Client: What chemical problem does this site pose?

Consultant: The target, a transporter substrate-binding domain-containing protein from the Telluria group, sets hydrophobic side chains beside charges of both signs. A binder has to cover the greasy surface while satisfying the polar groups around it.

Client: Here is the target: MQLVTASLPPFSFEEDGVPRGIAVDLVKEAFGRLKVPISITFLPMTRAQTMMASGAADGVFPLAYKEERLSYVSYPREKLVEDAISFFVRQDSDIRYDGDITRLAQYTFGVERGAVYGPNFTQALLSGQIKRTDEAATQAQNVAKLVGRRFDIAVGPRLVMQYSAEVSGHGNAVKELKPAVDLGLVAFLGFSRLKGHSNLIVRYDKVMQEMRKDGTYDRILRNYTRR

And the starting nanobody: EVQLVESGGGVVQPGGSLRLSCAASGFPFEDATLYWYRQAAGIERELIASINLGGFTKYVDSVKGRFTISRDNSENTMYLQMNSLRAEDTGLYYCAARQDPGFFKPDIDYWGQGTLVTVSS

The predicted pose of the binder on its target:
């Protein structure tokens, strides 16, 4: 099966020309158990979707659910990856958070320009509960600004933020506040609708369930995250 | 620079036909979903037809069977063939494009300036 992905660390990326990442490793394990040979090619996500829609690719990952994609995508029931939106502070911060965003209204929030956040953070922006933001071009820059005290709270996807902090040498300098702001940022392996994958998708779903139950899913995730 | 330029608007009698064009540049046209919107005076802009990157089309009920959206990826151009035009089809017609960069990134929307269609006897 010809699979296409985009650069989206820690989920999918190339390291010295070798496919790596949480999503890549999960896909390799699942198709290894299925005994179905795969290839993984890196392209921009918009191009990857065009290839899947024409039948030039068998699948694209990681792909969020969108109803408008159902004309060219068959989604499995099992998610491939998920993430949460969380607040991050410096390791030495004494900021308290109990899930009520209004208790943080006095702070400026570091954000990545153009990022998509979940409904709770988005509603907090629209309603004025969050009054000030400071934009960064990347989550790595967002982390660097937090460490450099440009603001006291950064917001972003948990796994992306943790990975960005680790690879920039700031892994021990920041911490996640609990609880998460939003849950349920999920993505899938999307299958080409043109290529008749319905039986394979059922088998894939069973293998993904097995990988979750036997601890393999969590082991792969831990390879890219600090505990 | 991204550009979407509509053409082909004009004045036509009821029952007549027009073909609108939307010439695109500055983005990967073949990888976008394309839309036609229309706006009658004093009314919110409405989506009337779409064609996705796989070539699948959707229409609102009021234009089904009369309008045909199409795309020519080699010319970076989208079309709207409008047949059996009615007075209520009068309005400013916009093309739009949406890029979907995937997980954790918002859709990117581009808009044209519009072309006027007037259906009058």
């Amino acid at each position: 099966m010809q699979l296409v992905t985009a650069s989206l660390p820690p989920f999918s990326f190339e390291e010295d020309g070798v496919p790596r990442g949480i999503a890549v490793d999960l896909v390799k394990e699942a198709f290894g158990r299925l005994k179905v040979p795969i290839s993984i090619t890196f392209l921009p996500m918009t191009r990857a979707q065009t290839m899947m829609a024409s039948g030039a690719a068998d699948g694209v990952f990681p792909l969020a659910y969108k109803e408008e994609r159902l004309s060219y995508v068959s989604y499995p029931r099992e998610k491939l990856v998920e993430d949460a939106i969380s607040f991050f502070v410096r390791q030495d911060s004494d900021i308290r958070y109990d899930g009520d965003i209004t208790r943080l209204a006095q702070y400026t929030f570091g954000v990545e320009r153009g990022a998509v956040y979940g409904p709770n953070f988005t509603q907090a922006l629209l309603s004025g509960q969050i009054k000030r933001t400071d934009e960064a071009a990347t989550q790595a820059q967002n982390v660097a600004k937090l460490v450099g005290r440009r603001f006291d709270i950064a917001v972003g996807p948990r796994l992306v933020m943790q990975y960005s902090a680790e690879v920039s040498g700031h892994g021990n300098a920041v911490k996640e506040l609990k609880p998460a702001v939003d849950l349920g940022l999920v993505a899938f392996l999307g299958f080409s609708r043109l290529k008749g994958h319905s039986n394979l998708i059922v088998r894939y779903d069973k293998v993904m369930q097995e990988m979750r139950k036997d601890g393999t899913y969590d082991r792969i995730l831990r390879n890219y995250t600090r505990r | 620079e991204v550009q979407l330029v509509e053409s082909g608007g004009g004045v036509v009698q009821p029952g007549g036909s027009l073909r609108l064009s939307c010439a695109a540049s500055g983005f990967p046209f073949e990888d976008a979903t394309l839309y036609w919107y229309r706006q009658a005076a004093g009314i919110e802009r409405e989506l009337i037809a779409s064609i996705n990157l796989g070539g699948f089309t959707k229409y609102v009920d009021s234009v089904k069977g009369r309008f045909t959206i199409s795309r020519d990826n080699s010319e970076n151009t989208m079309y709207l063939q409008m047949n059996s035009l009615r007075a209520e089809d009068t309005g400013l017609y916009y093309c739009a494009a949406r890029q979907d960069p995937g997980f954790f990134k918002p859709d990117i929307d581009y808009w044209g300036q519009g072309t006027l269609v007037t259906v009058s006897s």

Consultant: Numbering runs sequentially along each chain, with no antibody scheme. All structures and outcomes here are computed predictions, untested by experiment.

Client: The binder's Asn52, in CDR2, hydrogen-bonds to target Ser71 and rests against Tyr72. Is it true that Asn52Ser would impair recognition?

Consultant: True, recognition is predicted to suffer, so the starting design remains the parent. No reliable pose emerges, but serine may be too short to keep both contacts.

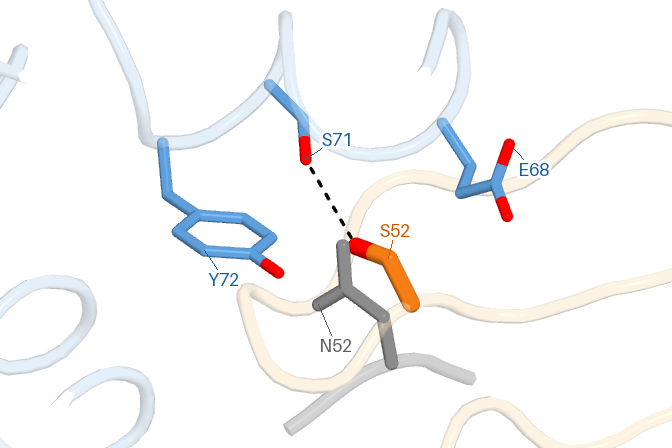
Asn52Ser near target Glu68, Ser71 and Tyr72, with the old side chain gray, the new one orange and target residues blue. These views use one predicted model apiece and draw its polar contacts as dashes; a bond that most other predictions lack is treated as absent in the text.

Client: In CDR1, Asp31 lies against target Thr46 and Arg47, forms a salt bridge with that arginine and hydrogen-bonds to Thr50. Is the binder worse than the parent after Asp31Asn?

Consultant: Yes, it is expected to bind worse. Its contacts are uncertain, but asparagine keeps roughly the same shape without the charge, which suggests the salt bridge to this target helix matters.

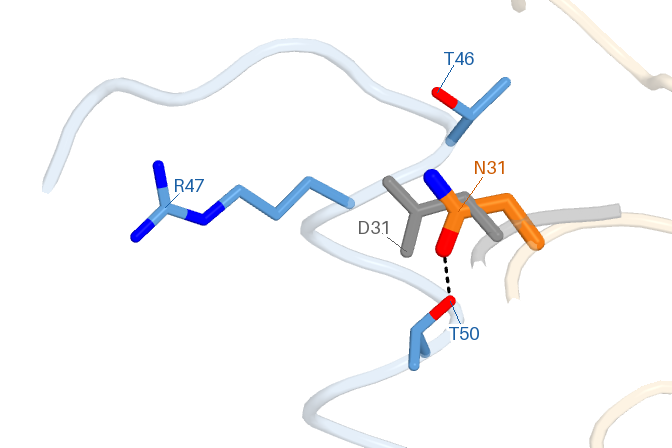
Asp31Asn beside target Thr46, Arg47 and Thr50.

Client: Does replacing the same aspartate through Asp31Met give a better binder than the parent?

Consultant: No, a poorer one is predicted, and Asp31 stays. The design cannot be placed with confidence. Methionine offers hydrophobic bulk, which apparently cannot stand in for a carboxylate facing arginine and threonine.

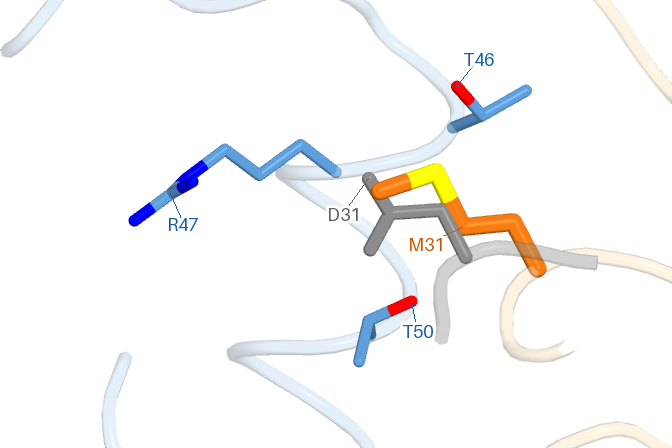
Asp31Met beside target Thr46, Arg47 and Thr50.

Client: Phe56 in CDR2 touches target Ser71. Is Phe56Asp likely to hurt the interaction?

Consultant: Yes, the prediction is that it hurts, so the parent stands. The new geometry is unclear. A short, charged side chain probably loses the ring's packing and costs more to pull out of water.

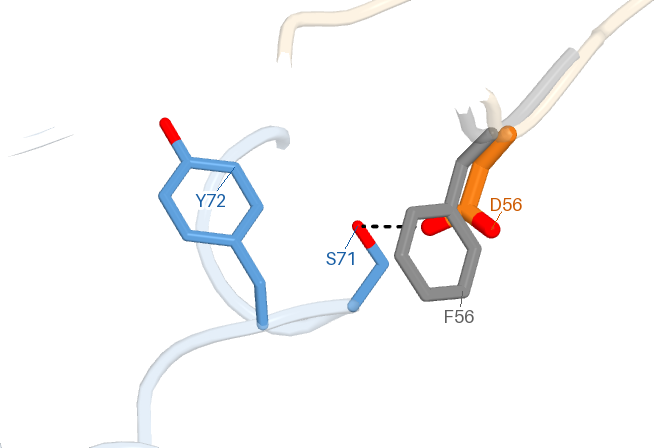
Phe56Asp near target Ser71 and Tyr72.

Client: Phe103 in CDR3 sits among target Leu8, Phe11, Leu185, Val186 and Ala187. How would Phe103Arg change the interaction?

Consultant: It is predicted to weaken it greatly, and the mutation is dropped. There is no trustworthy pose, but those neighbours are all nonpolar and would presumably offer a buried positive charge little compensation.

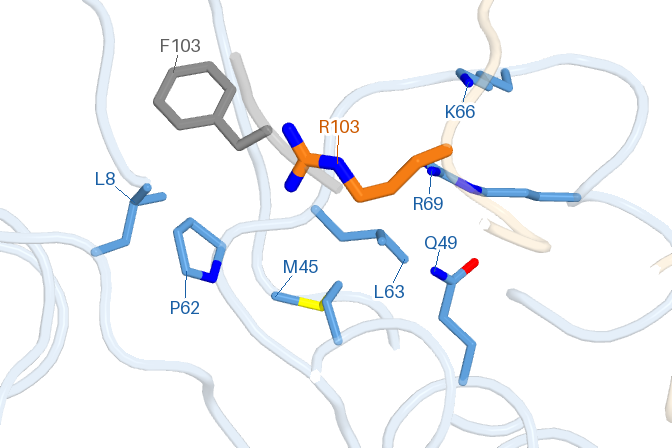
Phe103Arg laid onto the parent's pose, with target Leu8, Met45, Gln49, Pro62, Leu63, Lys66 and Arg69.

Client: Asp100 in CDR3 forms salt bridges with target Lys66 and Arg69, and its backbone hydrogen-bonds to Gln49. Is the Asp100Glu design a poorer binder than the parent?

Consultant: Yes, it is computed to be poorer, so Asp100 stays. Its placement is unresolved. Since the charge is unchanged, the extra methylene may push the carboxylate out of position between its two partners.

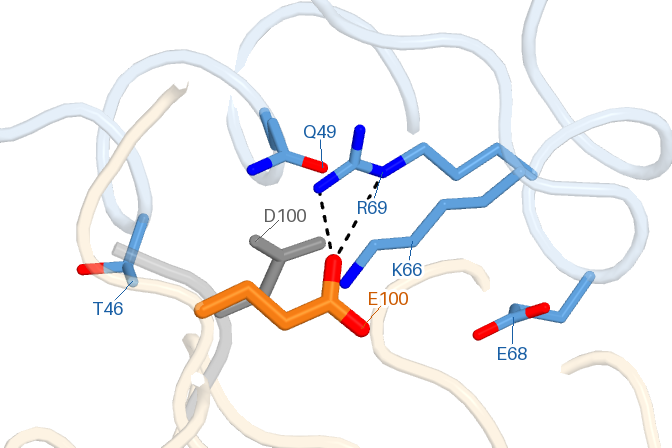
Asp100Glu among target Thr46, Gln49, Lys66, Glu68 and Arg69.

Client: Leu53 in CDR2 leans on target Gln49 and Tyr72. Suppose I say Leu53Ile would impair recognition. True?

Consultant: Not true; predicted recognition improves, and this design becomes the parent. Isoleucine touches the same residues, so the contacts don't explain the gain. Branching nearer the backbone might fit more snugly or steady the loop.

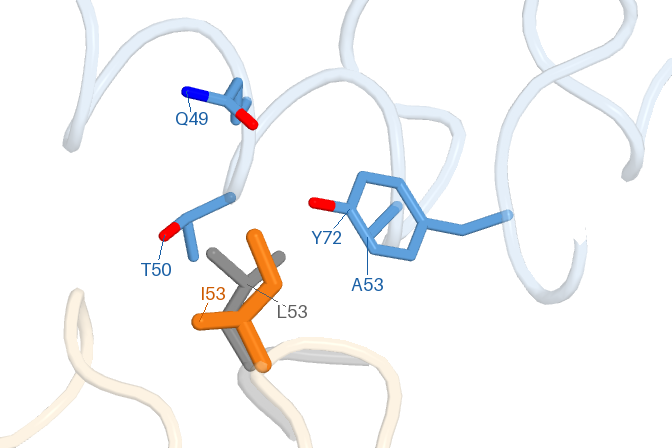
Leu53Ile with target Gln49, Thr50, Ala53 and Tyr72.

Client: Pro106 in CDR3 lies against Gly114 and Val116 in a target loop. Does the new parent bind worse after Pro106Glu?

Consultant: No, it is modelled to bind better, and the mutation is carried forward with Leu53Ile. Glu106 keeps both contacts and adds a backbone-to-backbone hydrogen bond with Gly114. Proline lacks an amide hydrogen and restricts the chain, so removing it plausibly allows that bond. The gain comes even though binder Phe103 loses touch with target Phe11, and binder Asp107 moves back near the like-charged target Glu68, as in the starting design.

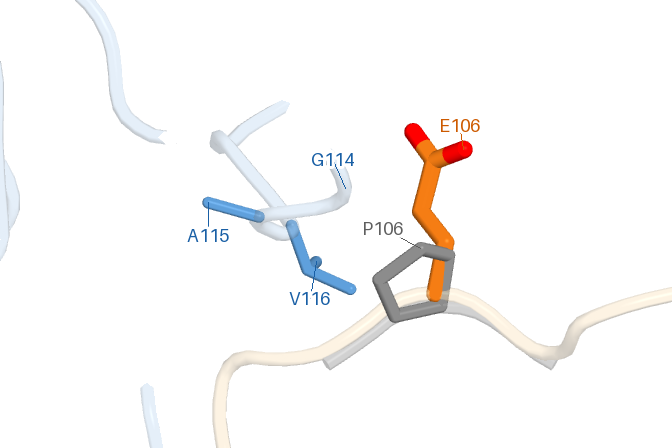
Pro106Glu against target Gly114, Ala115 and Val116.

Client: With Glu106 now bonded to that loop, is the Glu106Val design a better binder than the parent?

Consultant: No, they are predicted to be on par, and glutamate stays. Valine makes the same packing contacts and backbone bond, suggesting that the negative charge contributes little.

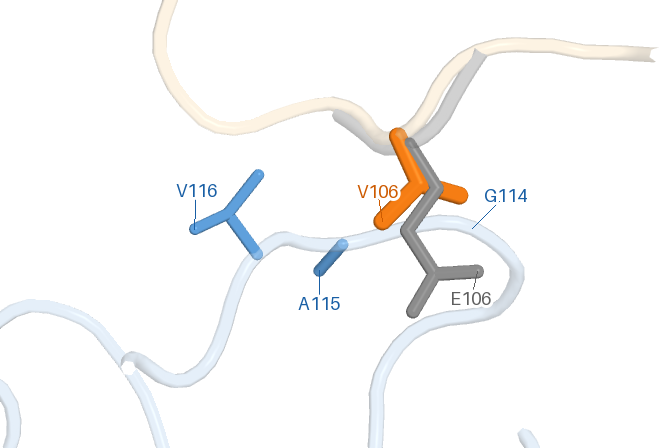
Glu106Val against target Gly114, Ala115 and Val116.

Client: Would Glu106Leu, at that same spot, hurt the interaction?

Consultant: No, the computed interaction stays about the same, and the parent is unchanged. Leucine keeps those contacts and also reaches target Ala115, to no evident benefit. Three different side chains performing alike point to the backbone as what matters here.

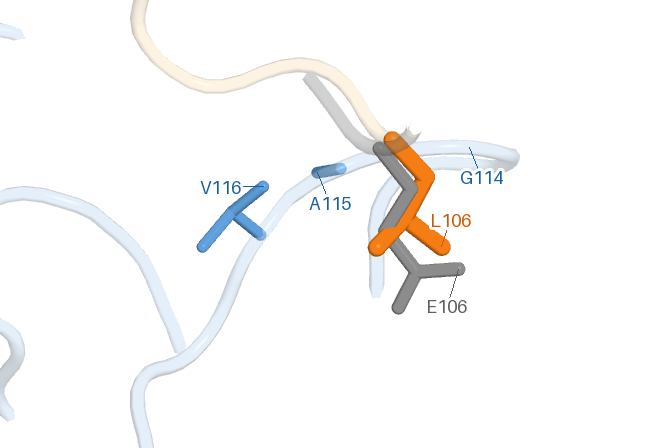
Glu106Leu against target Gly114, Ala115 and Val116.

Client: In the parent, CDR3's Phe104 contacts target Leu8, Phe11, Asp83, Pro157, Val160 and Leu185, and shares a backbone hydrogen bond with Val116. What would Phe104Leu do to the interaction?

Consultant: It is predicted to strengthen it greatly, making this design the parent. Leucine gives up Asp83 and Val160 but keeps the rest. Nearby, binder Gly102 gains a backbone-to-backbone hydrogen bond with target Ala64, binder Phe103 regains target Phe11, and binder Asp107 is no longer close to target Glu68. The smaller side chain may let the whole loop settle better, even though it touches less itself.

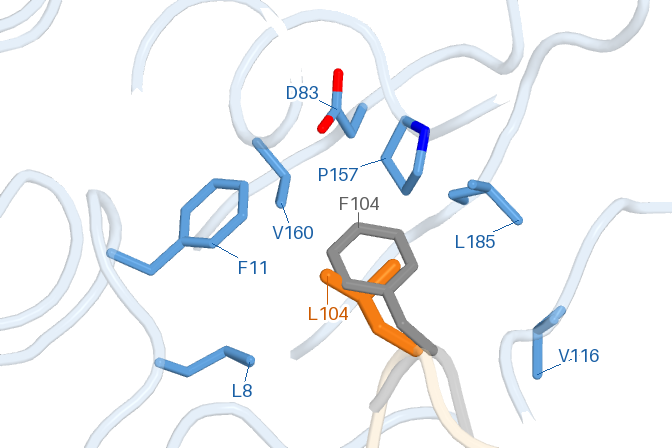
Phe104Leu among target Leu8, Phe11, Asp83, Val116, Pro157, Val160 and Leu185.

Client: Asp107 in CDR3 makes a salt bridge with target Lys66. Is the Asp107Glu design a poorer binder than this parent?

Consultant: No, it is expected to be equivalent, so aspartate is retained. Glutamate keeps the bridge. Perhaps a flexible lysine can absorb the added length, whereas binder Asp100 has to meet two partners at once.

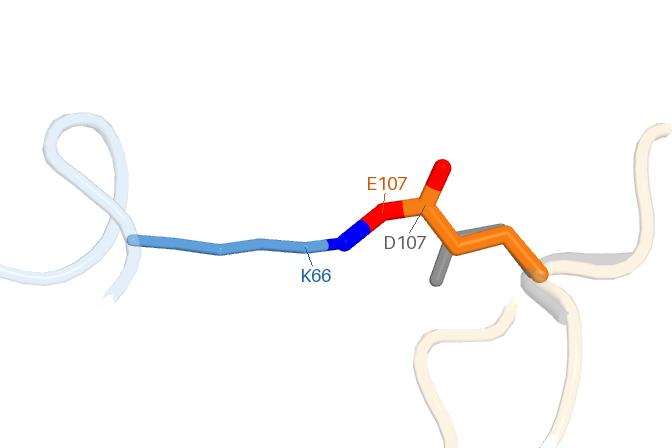
Asp107Glu beside target Lys66.

Client: The binder's Phe56 still rests on target Ser71. Is it true that Phe56Leu would impair recognition?

Consultant: Not true; modelled recognition holds steady, and the parent stands. Leucine also touches Ser71. Given the aspartate result in the earlier parent, this position seems to favor nonpolar bulk without needing a ring.

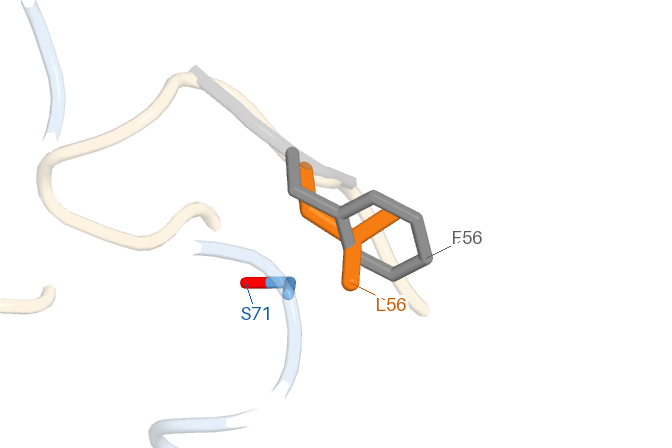
Phe56Leu beside target Ser71.

Client: The binder's Phe103 now contacts target Leu8, Phe11, Pro62, Val81, Leu185, Val186 and Ala187. Is binding worse than the parent's after Phe103Ile?

Consultant: Yes, it is predicted to be far worse. Isoleucine keeps only Pro62 and Ala187 of those, while picking up Leu63 and Ala64. The backbone bonds from binder Asp100 to target Gln49 and binder Gly102 to target Ala64 disappear, and binder Leu104 trades target Phe11 for Val160. New contacts from binder Asn52 to target Tyr72 and binder Lys105 to the backbone of target Arg113 don't compensate. Hydrophobicity alone seems insufficient: the ring probably fills this pocket and holds the loop in place.

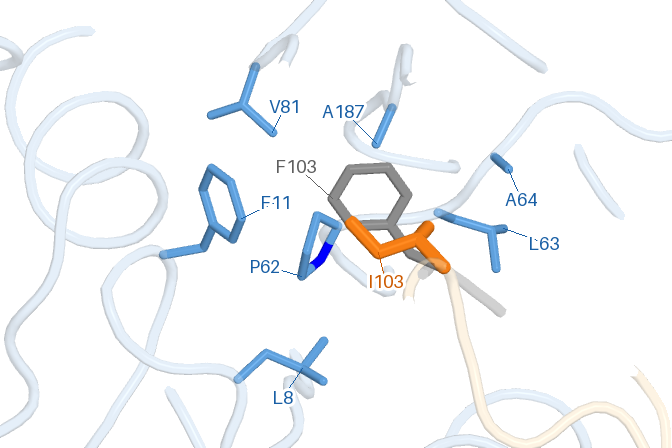
Phe103Ile among target Leu8, Phe11, Pro62, Leu63, Ala64, Val81 and Ala187.

Client: Which design is best overall?

Consultant: Leu53Ile/Phe104Leu/Pro106Glu, which is predicted to bind far better than the start and has a confidently modelled interface. Its sequence is: EVQLVESGGGVVQPGGSLRLSCAASGFPFEDATLYWYRQAAGIERELIASINIGGFTKYVDSVKGRFTISRDNSENTMYLQMNSLRAEDTGLYYCAARQDPGFLKEDIDYWGQGTLVTVSS

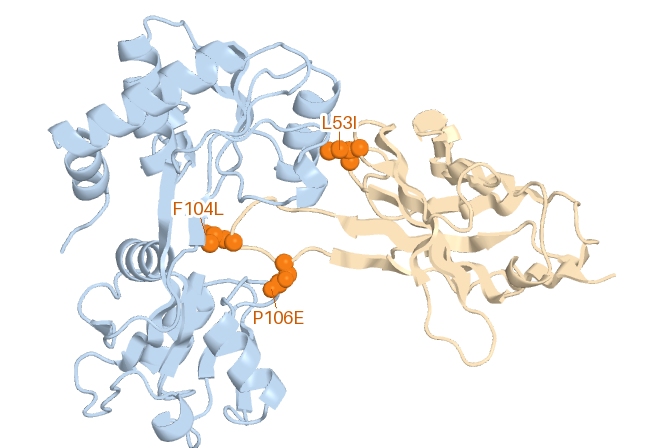
The final complex, with the target pale blue, the binder pale orange and the Leu53Ile/Phe104Leu/Pro106Glu side chains as orange spheres.

Client: So what does this target want from a binder?

Consultant: The predictions favor a hydrophobic CDR3 centre, with phenylalanine at 103 and the smaller leucine at 104. They also favor backbone pairing from binder positions 102, 104 and 106 to target Ala64, Val116 and Gly114. Glutamate, valine and leucine all serve at 106.

Around that centre, they favor aspartate at 31 for target Arg47, aspartate at 100 for target Lys66 and Arg69, and either acid at 107. Binder Glu30 and Lys105 also form salt bridges, with target Arg47 and Glu112 respectively, though no mutation tests them. In CDR2, the preference is for asparagine at 52, isoleucine at 53, and phenylalanine or leucine at 56.

Above all, the predictions argue against arginine or isoleucine at 103. They also disfavor phenylalanine at 104, proline at 106, aspartate at 56, removing the charge at 31, shortening the side chain at 52 and lengthening it at 100.